Side-chain substitutions in a nanobody designed against a DUF397 protein

The target is a DUF397 domain-containing protein from Natrialbaceae.

Target sequence: MSQSRTQRVRGRSPPDREDGWQVTTVPRRTTNDSGAAVCAVTGATVPLEETHYFVTLRKPTPGRHQPPEFDHLVVAEGALGELDEWLEDD

Starting nanobody, numbered sequentially along the chain: QVQLQESGGGLVQPGGSLRLSCAASGFTFGDYFMSWVRQAPGEGREWVSSIDVGEDDTYYADSVKGRFTIARDNVKNTLYLLMDSLKSDDTAVYYCAKWNEYGSGRDAYDYWGQGTQVTVSS

Structure prediction before any mutation:
């Protein structure tokens, strides 16, 4: 995933959860973990040993004593092109 | 087996500096979102800083922004926290934490170190 893809989607919100979550990065990843996740875009099973995208979400929280919340989405390598359309427009 | 071991804490005067290290093993360190979290006596855990996967994006709590720097060395499998301009409010046990890849949405981190004590006193 190039820098231009991250810039295109940064700040946009996933449609599959409550308001306030925004994309901050879309790094490409492969792990040595034998488990699997569900692709947020397609619903397909993604083995974590195969190349995938580990999308970082941030939810701003008010107050200095409230930690910012982080979450992640897994997106299958083949589904990256559909991520823009899957995300909500800002 | 995932292991995280913090070091580098100590007693320091206000305005001083410390560098914390977290040695990691048992996983591909460079592929994971990593955080520093601290806990003062009698208080809950407070998120301090995080570093993302792959692009060196960093995040800081407002209380430490401009004073602390998070870094990682993926060759040495080590996470760092450079702390400058230390204040008494920074006194806490500092923990290194690994993001939960199988999160149910309840636990943000699945592995923690044992912590290293930072004490800032005049």

All structures and changes in binding described here are computed predictions, unconfirmed by measurement.

Does changing the binder's Phe33 to Trp favour or disfavour binding? It is predicted to disfavour binding. In CDR1, Phe33 rests against target Phe70 and His72, whereas the Trp variant cannot be placed reliably on the target. The larger ring may be harder to accommodate in this particular design, and the starting sequence remains the working design.

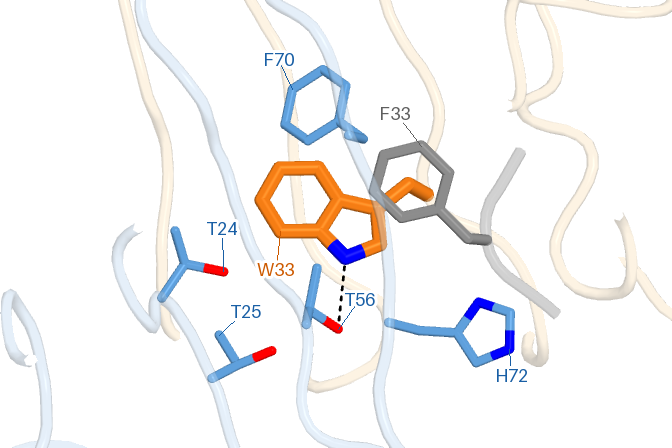
Phe33 to Trp, with the old side chain gray, the new one orange, and target residues including Phe70 and His72 blue. The close-ups each come from a single predicted structure, whose polar contacts are dashed; the description keeps to bonds found in a majority of the models.

Does Ser104 to Arg, in CDR3, make a better, worse or equivalent binder? An equivalent one, by prediction. Neither the short hydroxyl side chain nor the long, positively charged one keeps a lasting contact with the target, so there appears to be little to gain or lose here. Ser104 stays.

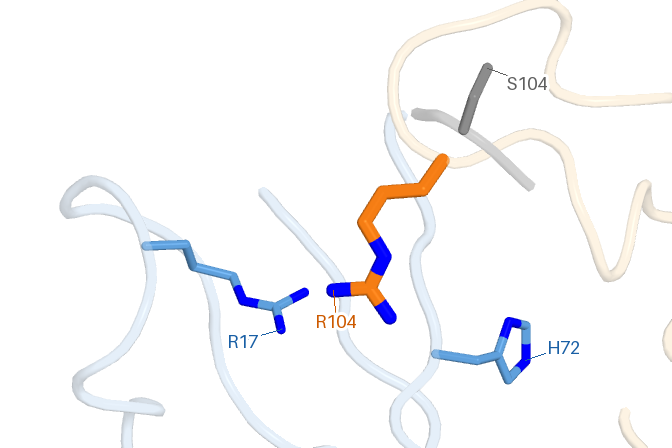
Ser104 to Arg, with target Arg17 and His72.

Would a variant combining Tyr32 to Asn, Ser50 to Val and Asp52 to Gly bind less well than the working design? Yes, it is expected to bind less well. In CDR2, Asp52 hydrogen-bonds to target Thr25 and Thr56 and Ser50 lies against target Phe70, while Tyr32 in CDR1 only grazes the target. No dependable binding arrangement emerges for the variant. Losing the Asp52 hydrogen bonds is a plausible cause, but the three effects cannot be separated.

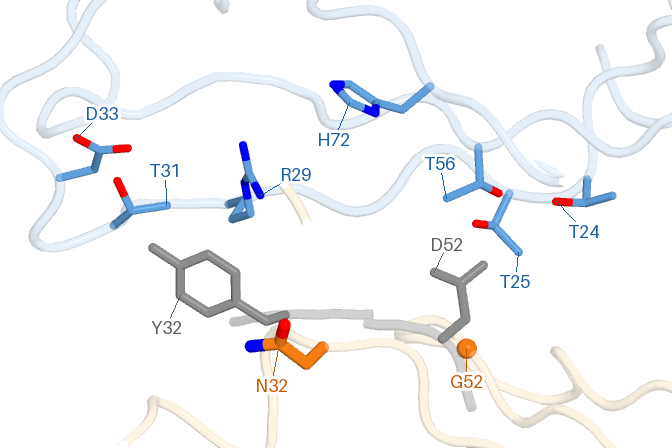
Asp52 to Gly and Tyr32 to Asn, with target Thr25, Arg29, Thr31, Asp33 and Thr56.

Is binding favoured or disfavoured by changing the binder's Tyr59 to Gly? The prediction is that it is disfavoured. This CDR2 tyrosine hydrogen-bonds to target Thr24 and packs against both that residue and target Phe70. Glycine offers neither ring nor hydroxyl, which probably explains why the variant finds no clear position on the target.

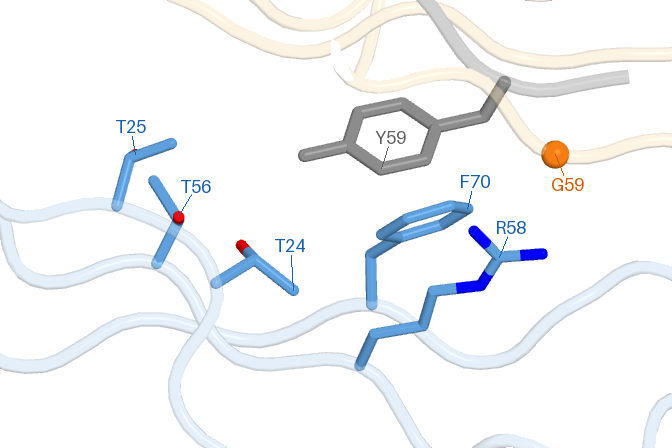
Tyr59 to Gly, with target Thr24, Arg58 and Phe70.

Is the binder better, worse or equivalent with Phe33 to Asp? It is computed to be worse. A small carboxylate replaces the ring that meets target Phe70 and His72, and the complex becomes uncertain. A charged group is costly to withdraw from water, so it is probably a poor partner for this aromatic patch.

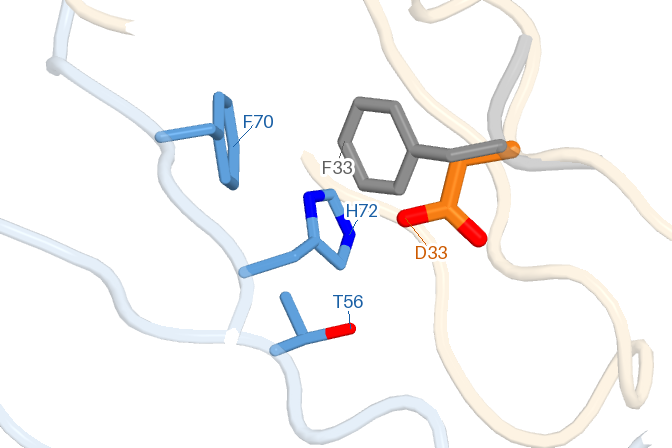
Phe33 to Asp, laid onto the earlier design's pose, with target Thr56, Phe70 and His72.

Would the Thr28 to Ser variant bind less well than the working design? No, it is predicted to bind about as well. Thr28 in CDR1 hydrogen-bonds to target Asn32, which serine only brushes despite keeping a hydroxyl. That bond seems to contribute little, and the substitution is not kept.

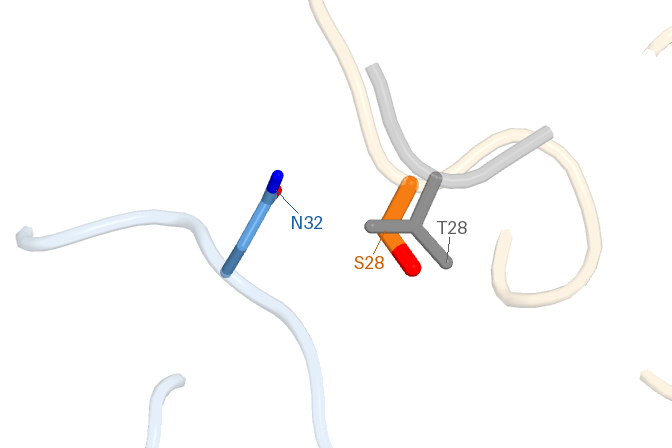
Thr28 to Ser, with target Asn32.

Does Asp57 to Glu, in the binder's CDR2, favour or disfavour binding? It favours predicted binding by a large margin, and the variant becomes the working design. Both acids form a salt bridge with target Arg10 and lie against target Thr25. Elsewhere, binder Val53 gains packing against target Phe54, while binder Tyr102 loses its packing against target Asp33. The extra methylene of glutamate may let the charges pair more comfortably, although such similar contacts do not fully explain so large a gain.

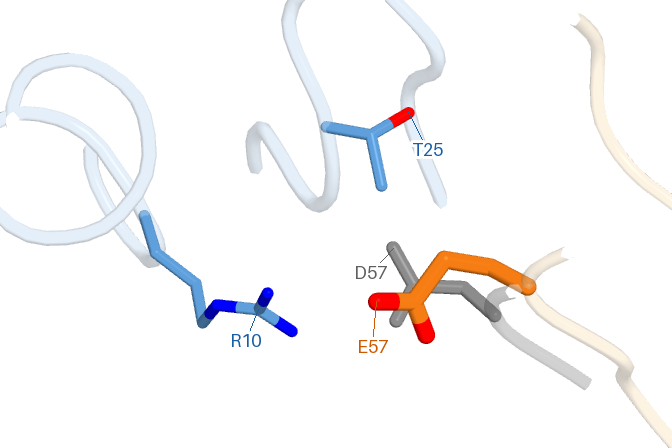
Asp57 to Glu, with target Arg10 and Thr25.

Does Tyr102 to Leu give a better, worse or equivalent binder? A worse one, as modelled. Tyr102 in CDR3 sits against target Ala36 and Leu48, and leucine only skims them and target Gly35. The broad ring probably covers this surface better than a branched chain. New contacts elsewhere, including a salt bridge from binder Arg106 to target Glu69, do not make up the difference.

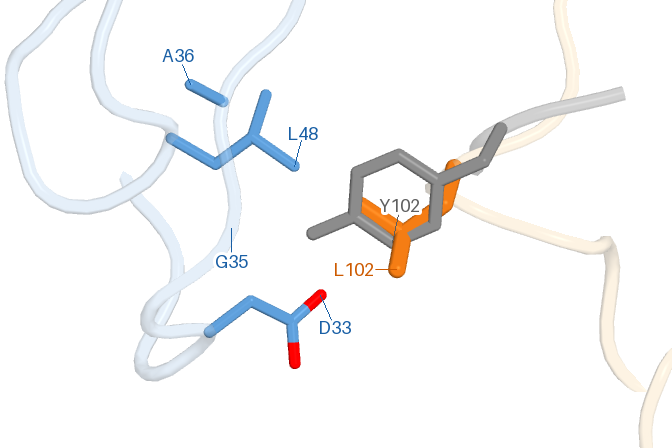
Tyr102 to Leu, with target Gly35, Ala36 and Leu48.

Would Phe33 to Tyr, Asp52 to Asn and Trp99 to Tyr together make the nanobody bind less well? Yes, far less well by prediction. In the working design, Trp99 of CDR3 lies against target Phe54, Phe70, Asp71 and His72 and hydrogen-bonds to the last. Binder Phe33 shares that patch, and binder Asp52 bonds to target Thr25 and Thr56. The variant has no trustworthy placement. Each substitution looks conservative, but their combined changes in shape and charge may spoil the fit, and none can be blamed alone.

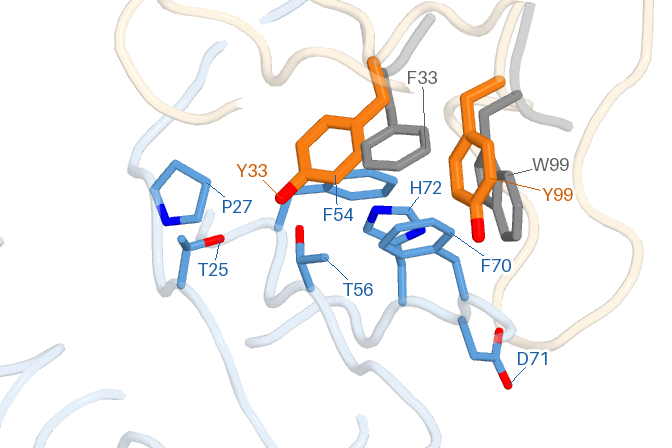
Trp99 to Tyr and Phe33 to Tyr, laid onto the earlier design's pose, with target Phe54, Phe70, Asp71 and His72.

Does the binder substitution Tyr32 to Lys favour or disfavour binding? It is predicted to do neither. The tyrosine leans on target Thr31, whereas lysine forms a salt bridge with target Asp33 but also approaches the positive charge of target Arg29. Binder Asp31 gains packing against that arginine too. Attraction and repulsion may roughly cancel on this loop of mixed charge, and Tyr32 stays.

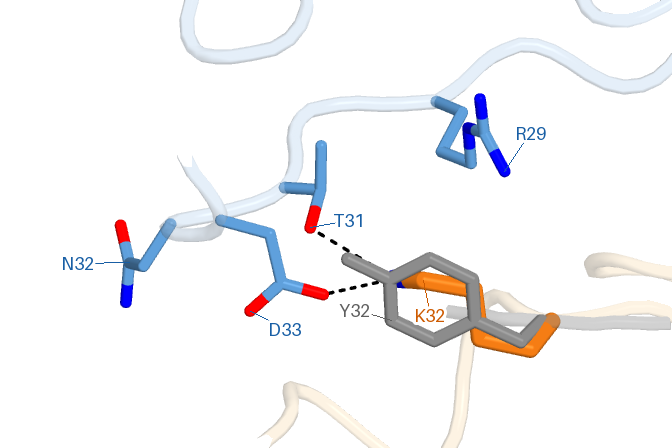
Tyr32 to Lys, with target Arg29, Thr31 and Asp33.

Is the Tyr59 to Asn variant a better, worse or equivalent binder? It is computed to be far worse. Binder Tyr59 now packs against target Arg58 and Phe70 while hydrogen-bonding to target Thr24, and with asparagine no convincing complex emerges. Taken with the glycine variant, this suggests that the site needs the reach and surface of a ring, which a short polar group cannot supply.

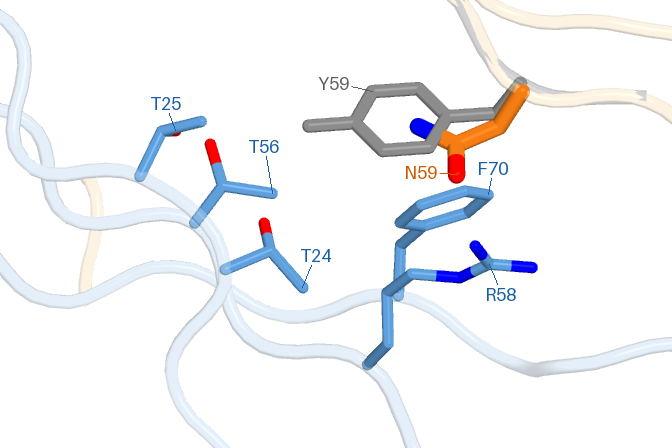
Tyr59 to Asn, laid onto the earlier design's pose, with target Thr24, Arg58 and Phe70.

Would a variant with Asp31 to Tyr, Asp52 to Gln and Tyr102 to Ser bind less well than the working design? Yes, its predicted binding is far weaker. Beforehand, Asp31 makes a backbone hydrogen bond with target Arg29 and touches target Thr31, Asp52 bonds to target Thr25 and Thr56, and Tyr102 covers target Ala36 and Leu48. Afterwards the binder's position is unresolved. Disturbing all three CDRs may remove too much support, though each substitution's share is unknown.

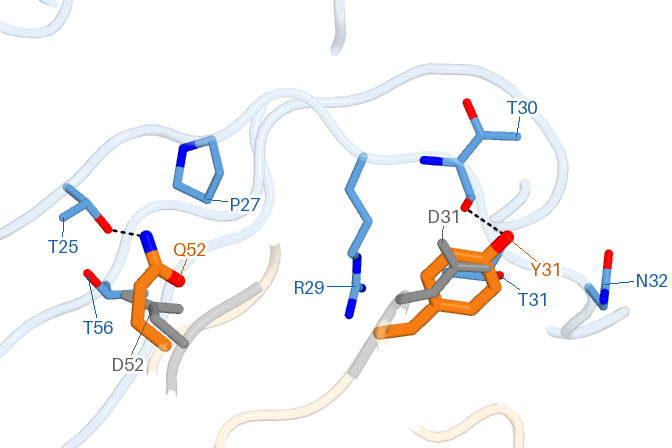
Asp52 to Gln and Asp31 to Tyr, with target Thr25, Arg29, Thr31 and Thr56.

Do Glu57 to Met, Tyr59 to Phe and Tyr102 to Gln, made together in the binder, favour or disfavour binding? They are expected to disfavour it. Met57 still touches target Thr25 but cannot form the salt bridge with target Arg10. Phe59 still meets target Arg58 and Phe70 but loses the hydrogen bond to target Thr24. Gln102 holds no lasting contact, and binder Trp99 loses its packing against target Phe54. Any of these losses could contribute.

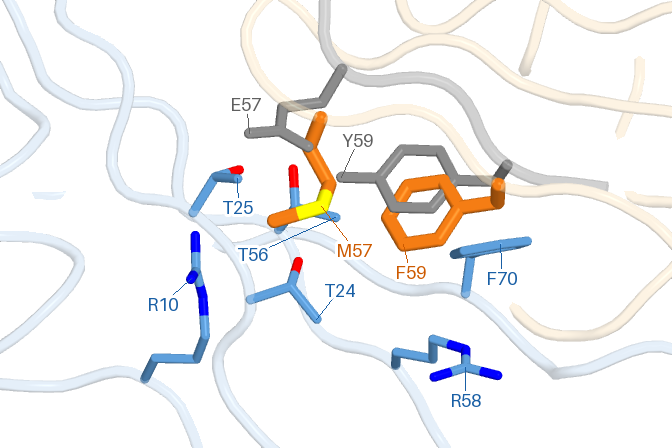
Tyr59 to Phe and Glu57 to Met, with target Arg10, Thr24, Thr25, Arg58 and Phe70.

Does Glu55 to Ile make the binder better, worse or equivalent? Far worse, according to the prediction. Glu55 in CDR2 hydrogen-bonds to Ser2 in a target helix, and the isoleucine variant has no well-defined binding position. A branched hydrocarbon cannot make that bond and may suit polar surroundings poorly, although this contact alone hardly explains the size of the drop.

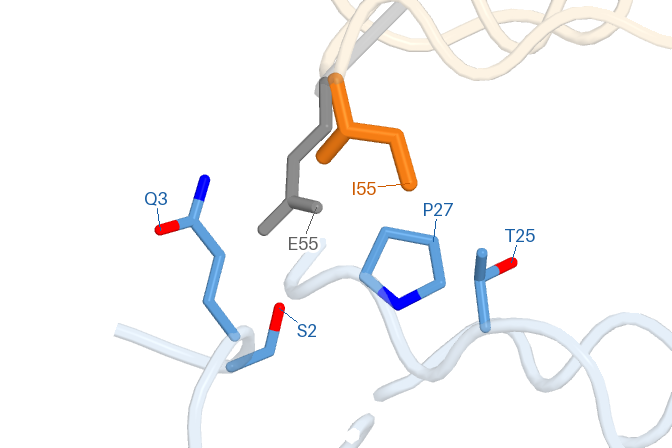
Glu55 to Ile, with target Ser2, Gln3, Thr25 and Pro27.

Would the CDR3 variant combining Glu101 to Thr, Arg106 to Pro and Asp107 to Asn bind less well? No, it is predicted to bind better, and all three substitutions enter the working design. Glu101 forms a salt bridge with target Arg29 and touches target Leu48 and Phe54. Thr101 instead makes a backbone hydrogen bond with that arginine, hydrogen-bonds to target Asp33, and packs against target Asp33 and Leu48.

Elsewhere, binder Asp31 trades its backbone bond to target Arg29 for packing, and binder Tyr32 and Val53 lose contact with target Thr31 and Phe54, respectively. A small, neutral side chain may suit the neighbourhood of target Asp33 better than another acid. Binder positions 106 and 107 have no persistent target contact before or after, but they could influence the loop's shape, so the credit belongs to the set.

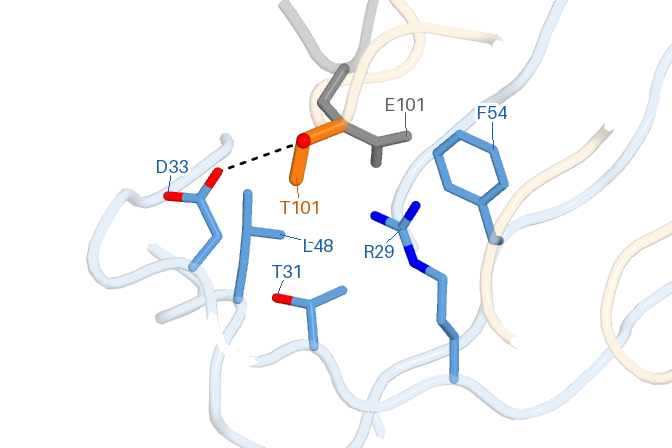
Glu101 to Thr, with target Arg29, Asp33, Leu48 and Phe54.

In this altered CDR3, does Ser104 to Arg favour or disfavour binding? It now disfavours predicted binding. Serine lightly touches target Asp71, while arginine forms a salt bridge with target Asp16 but comes close to the like charge of target Arg17. Binder Trp99 also loses its packing against target Asp71. These costs may outweigh the new bridge, whereas the earlier arginine, which did not engage the target, made no clear difference.

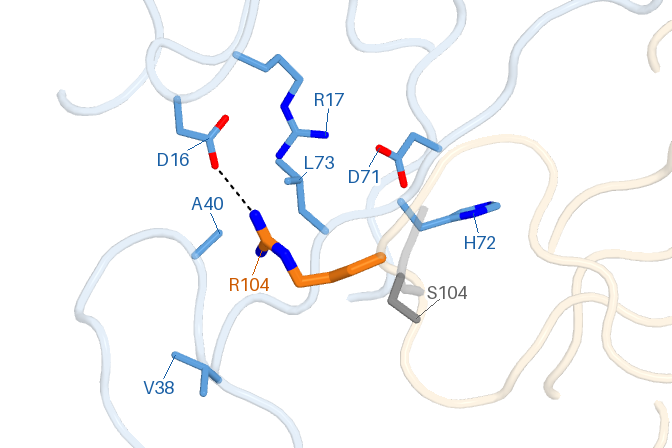
Ser104 to Arg, with target Asp16, Arg17 and Asp71.

With Thr101 beside it, does Tyr102 to Leu give a better, worse or equivalent binder? The modelled binder is again worse. Leucine keeps the packing against target Leu48 but not target Ala36, and binder Thr101 loses its own contact with target Leu48. Although binder Val53 regains target Phe54, the repeated result suggests that hydrophobicity alone cannot replace the tyrosine's shape.

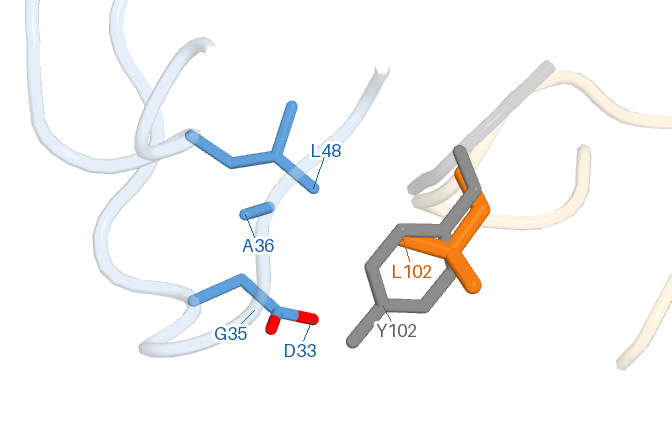
Tyr102 to Leu, with target Asp33, Ala36 and Leu48.

Would the Phe29 to Ile variant bind less well than the working design? No, it is expected to bind better, and Ile29 is carried forward. Neither side chain at this CDR1 position stays in touch with the target, so direct contacts do not explain the gain. Binder Asp31 recovers its backbone hydrogen bond with target Arg29 and binder Val53 meets target Phe54 again, while binder Trp99 loses its hydrogen bond to target His72. The smaller residue may act indirectly, by changing how the loop settles.

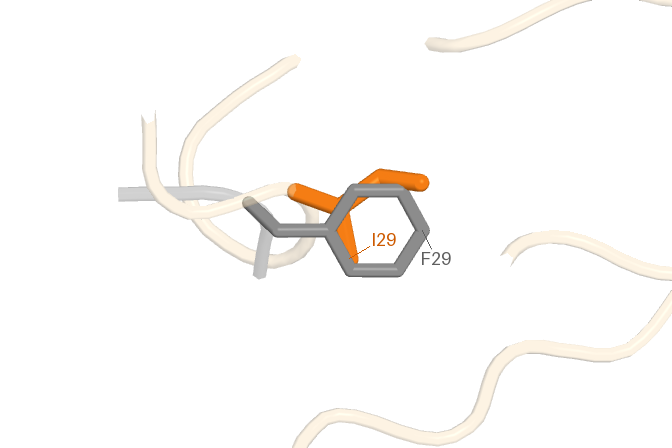
Phe29 to Ile, with no target residue near enough to be drawn.

With Ile29 in place, does changing the binder's Phe33 to Trp favour or disfavour binding? By prediction, it does neither. Both rings lie against target Thr56, Phe70 and His72, although with Trp33 the binder's Trp99 loses its packing against target Phe70. The intervening substitutions seem to let the interface tolerate a ring that it earlier accepted poorly. With no clear gain, Phe33 stays.

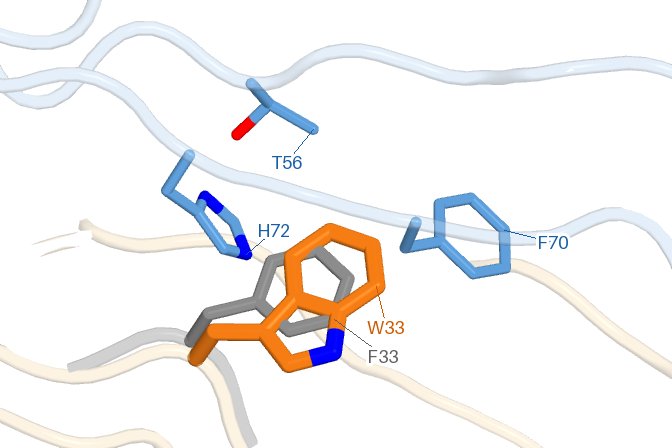
Phe33 to Trp, with target Thr56, Phe70 and His72.

The best design overall carries Phe29 to Ile, Asp57 to Glu, Glu101 to Thr, Arg106 to Pro and Asp107 to Asn. It is predicted to bind far better than the starting nanobody, and its interface is modelled with confidence.

Final sequence: QVQLQESGGGLVQPGGSLRLSCAASGFTIGDYFMSWVRQAPGEGREWVSSIDVGEDETYYADSVKGRFTIARDNVKNTLYLLMDSLKSDDTAVYYCAKWNTYGSGPNAYDYWGQGTQVTVSS

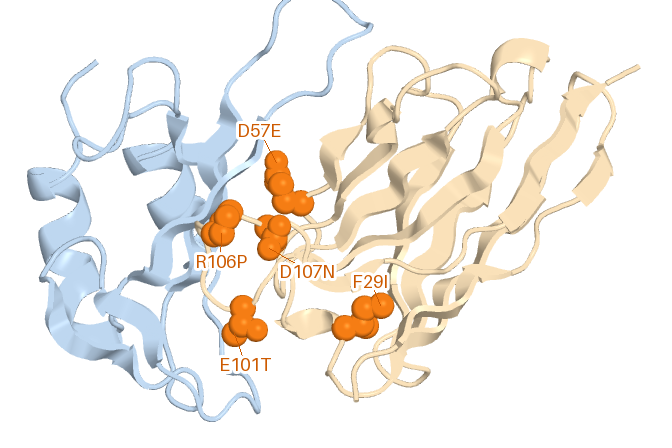
The whole final complex, with the target pale blue, the binder pale orange and the side chains that differ from the start as orange spheres.

The predictions favour a binder that meets the target's strand residues Phe54, Phe70 and His72 with nonpolar surface, supplied by Phe33, Trp99, Val53 and framework Trp47. They also favour tyrosine at binder position 59, where it combines packing with a hydrogen bond to target Thr24, and at 102, where it covers target Ala36 and Leu48.

Around these, the favoured CDR2 is acidic: Asp52 pairs with target Thr25 and Thr56, Glu55 with target Ser2, and Glu57, much preferred to aspartate, with target Arg10. Binder Asp31 and Thr101 hold the target loop from Arg29 to Asp33, though the threonine is supported only in company with Pro106 and Asn107. In the final model, the binder's small Ser104 hydrogen-bonds to target Arg17, Asp71 and His72, and its Ile29 appears to help without lasting contact.

The predictions argue against aspartate at binder position 33, isoleucine at 55, glycine or asparagine at 59, and leucine at 102. They also show no benefit from positive side chains at 32 or 104, where a new salt bridge comes with a target arginine close by.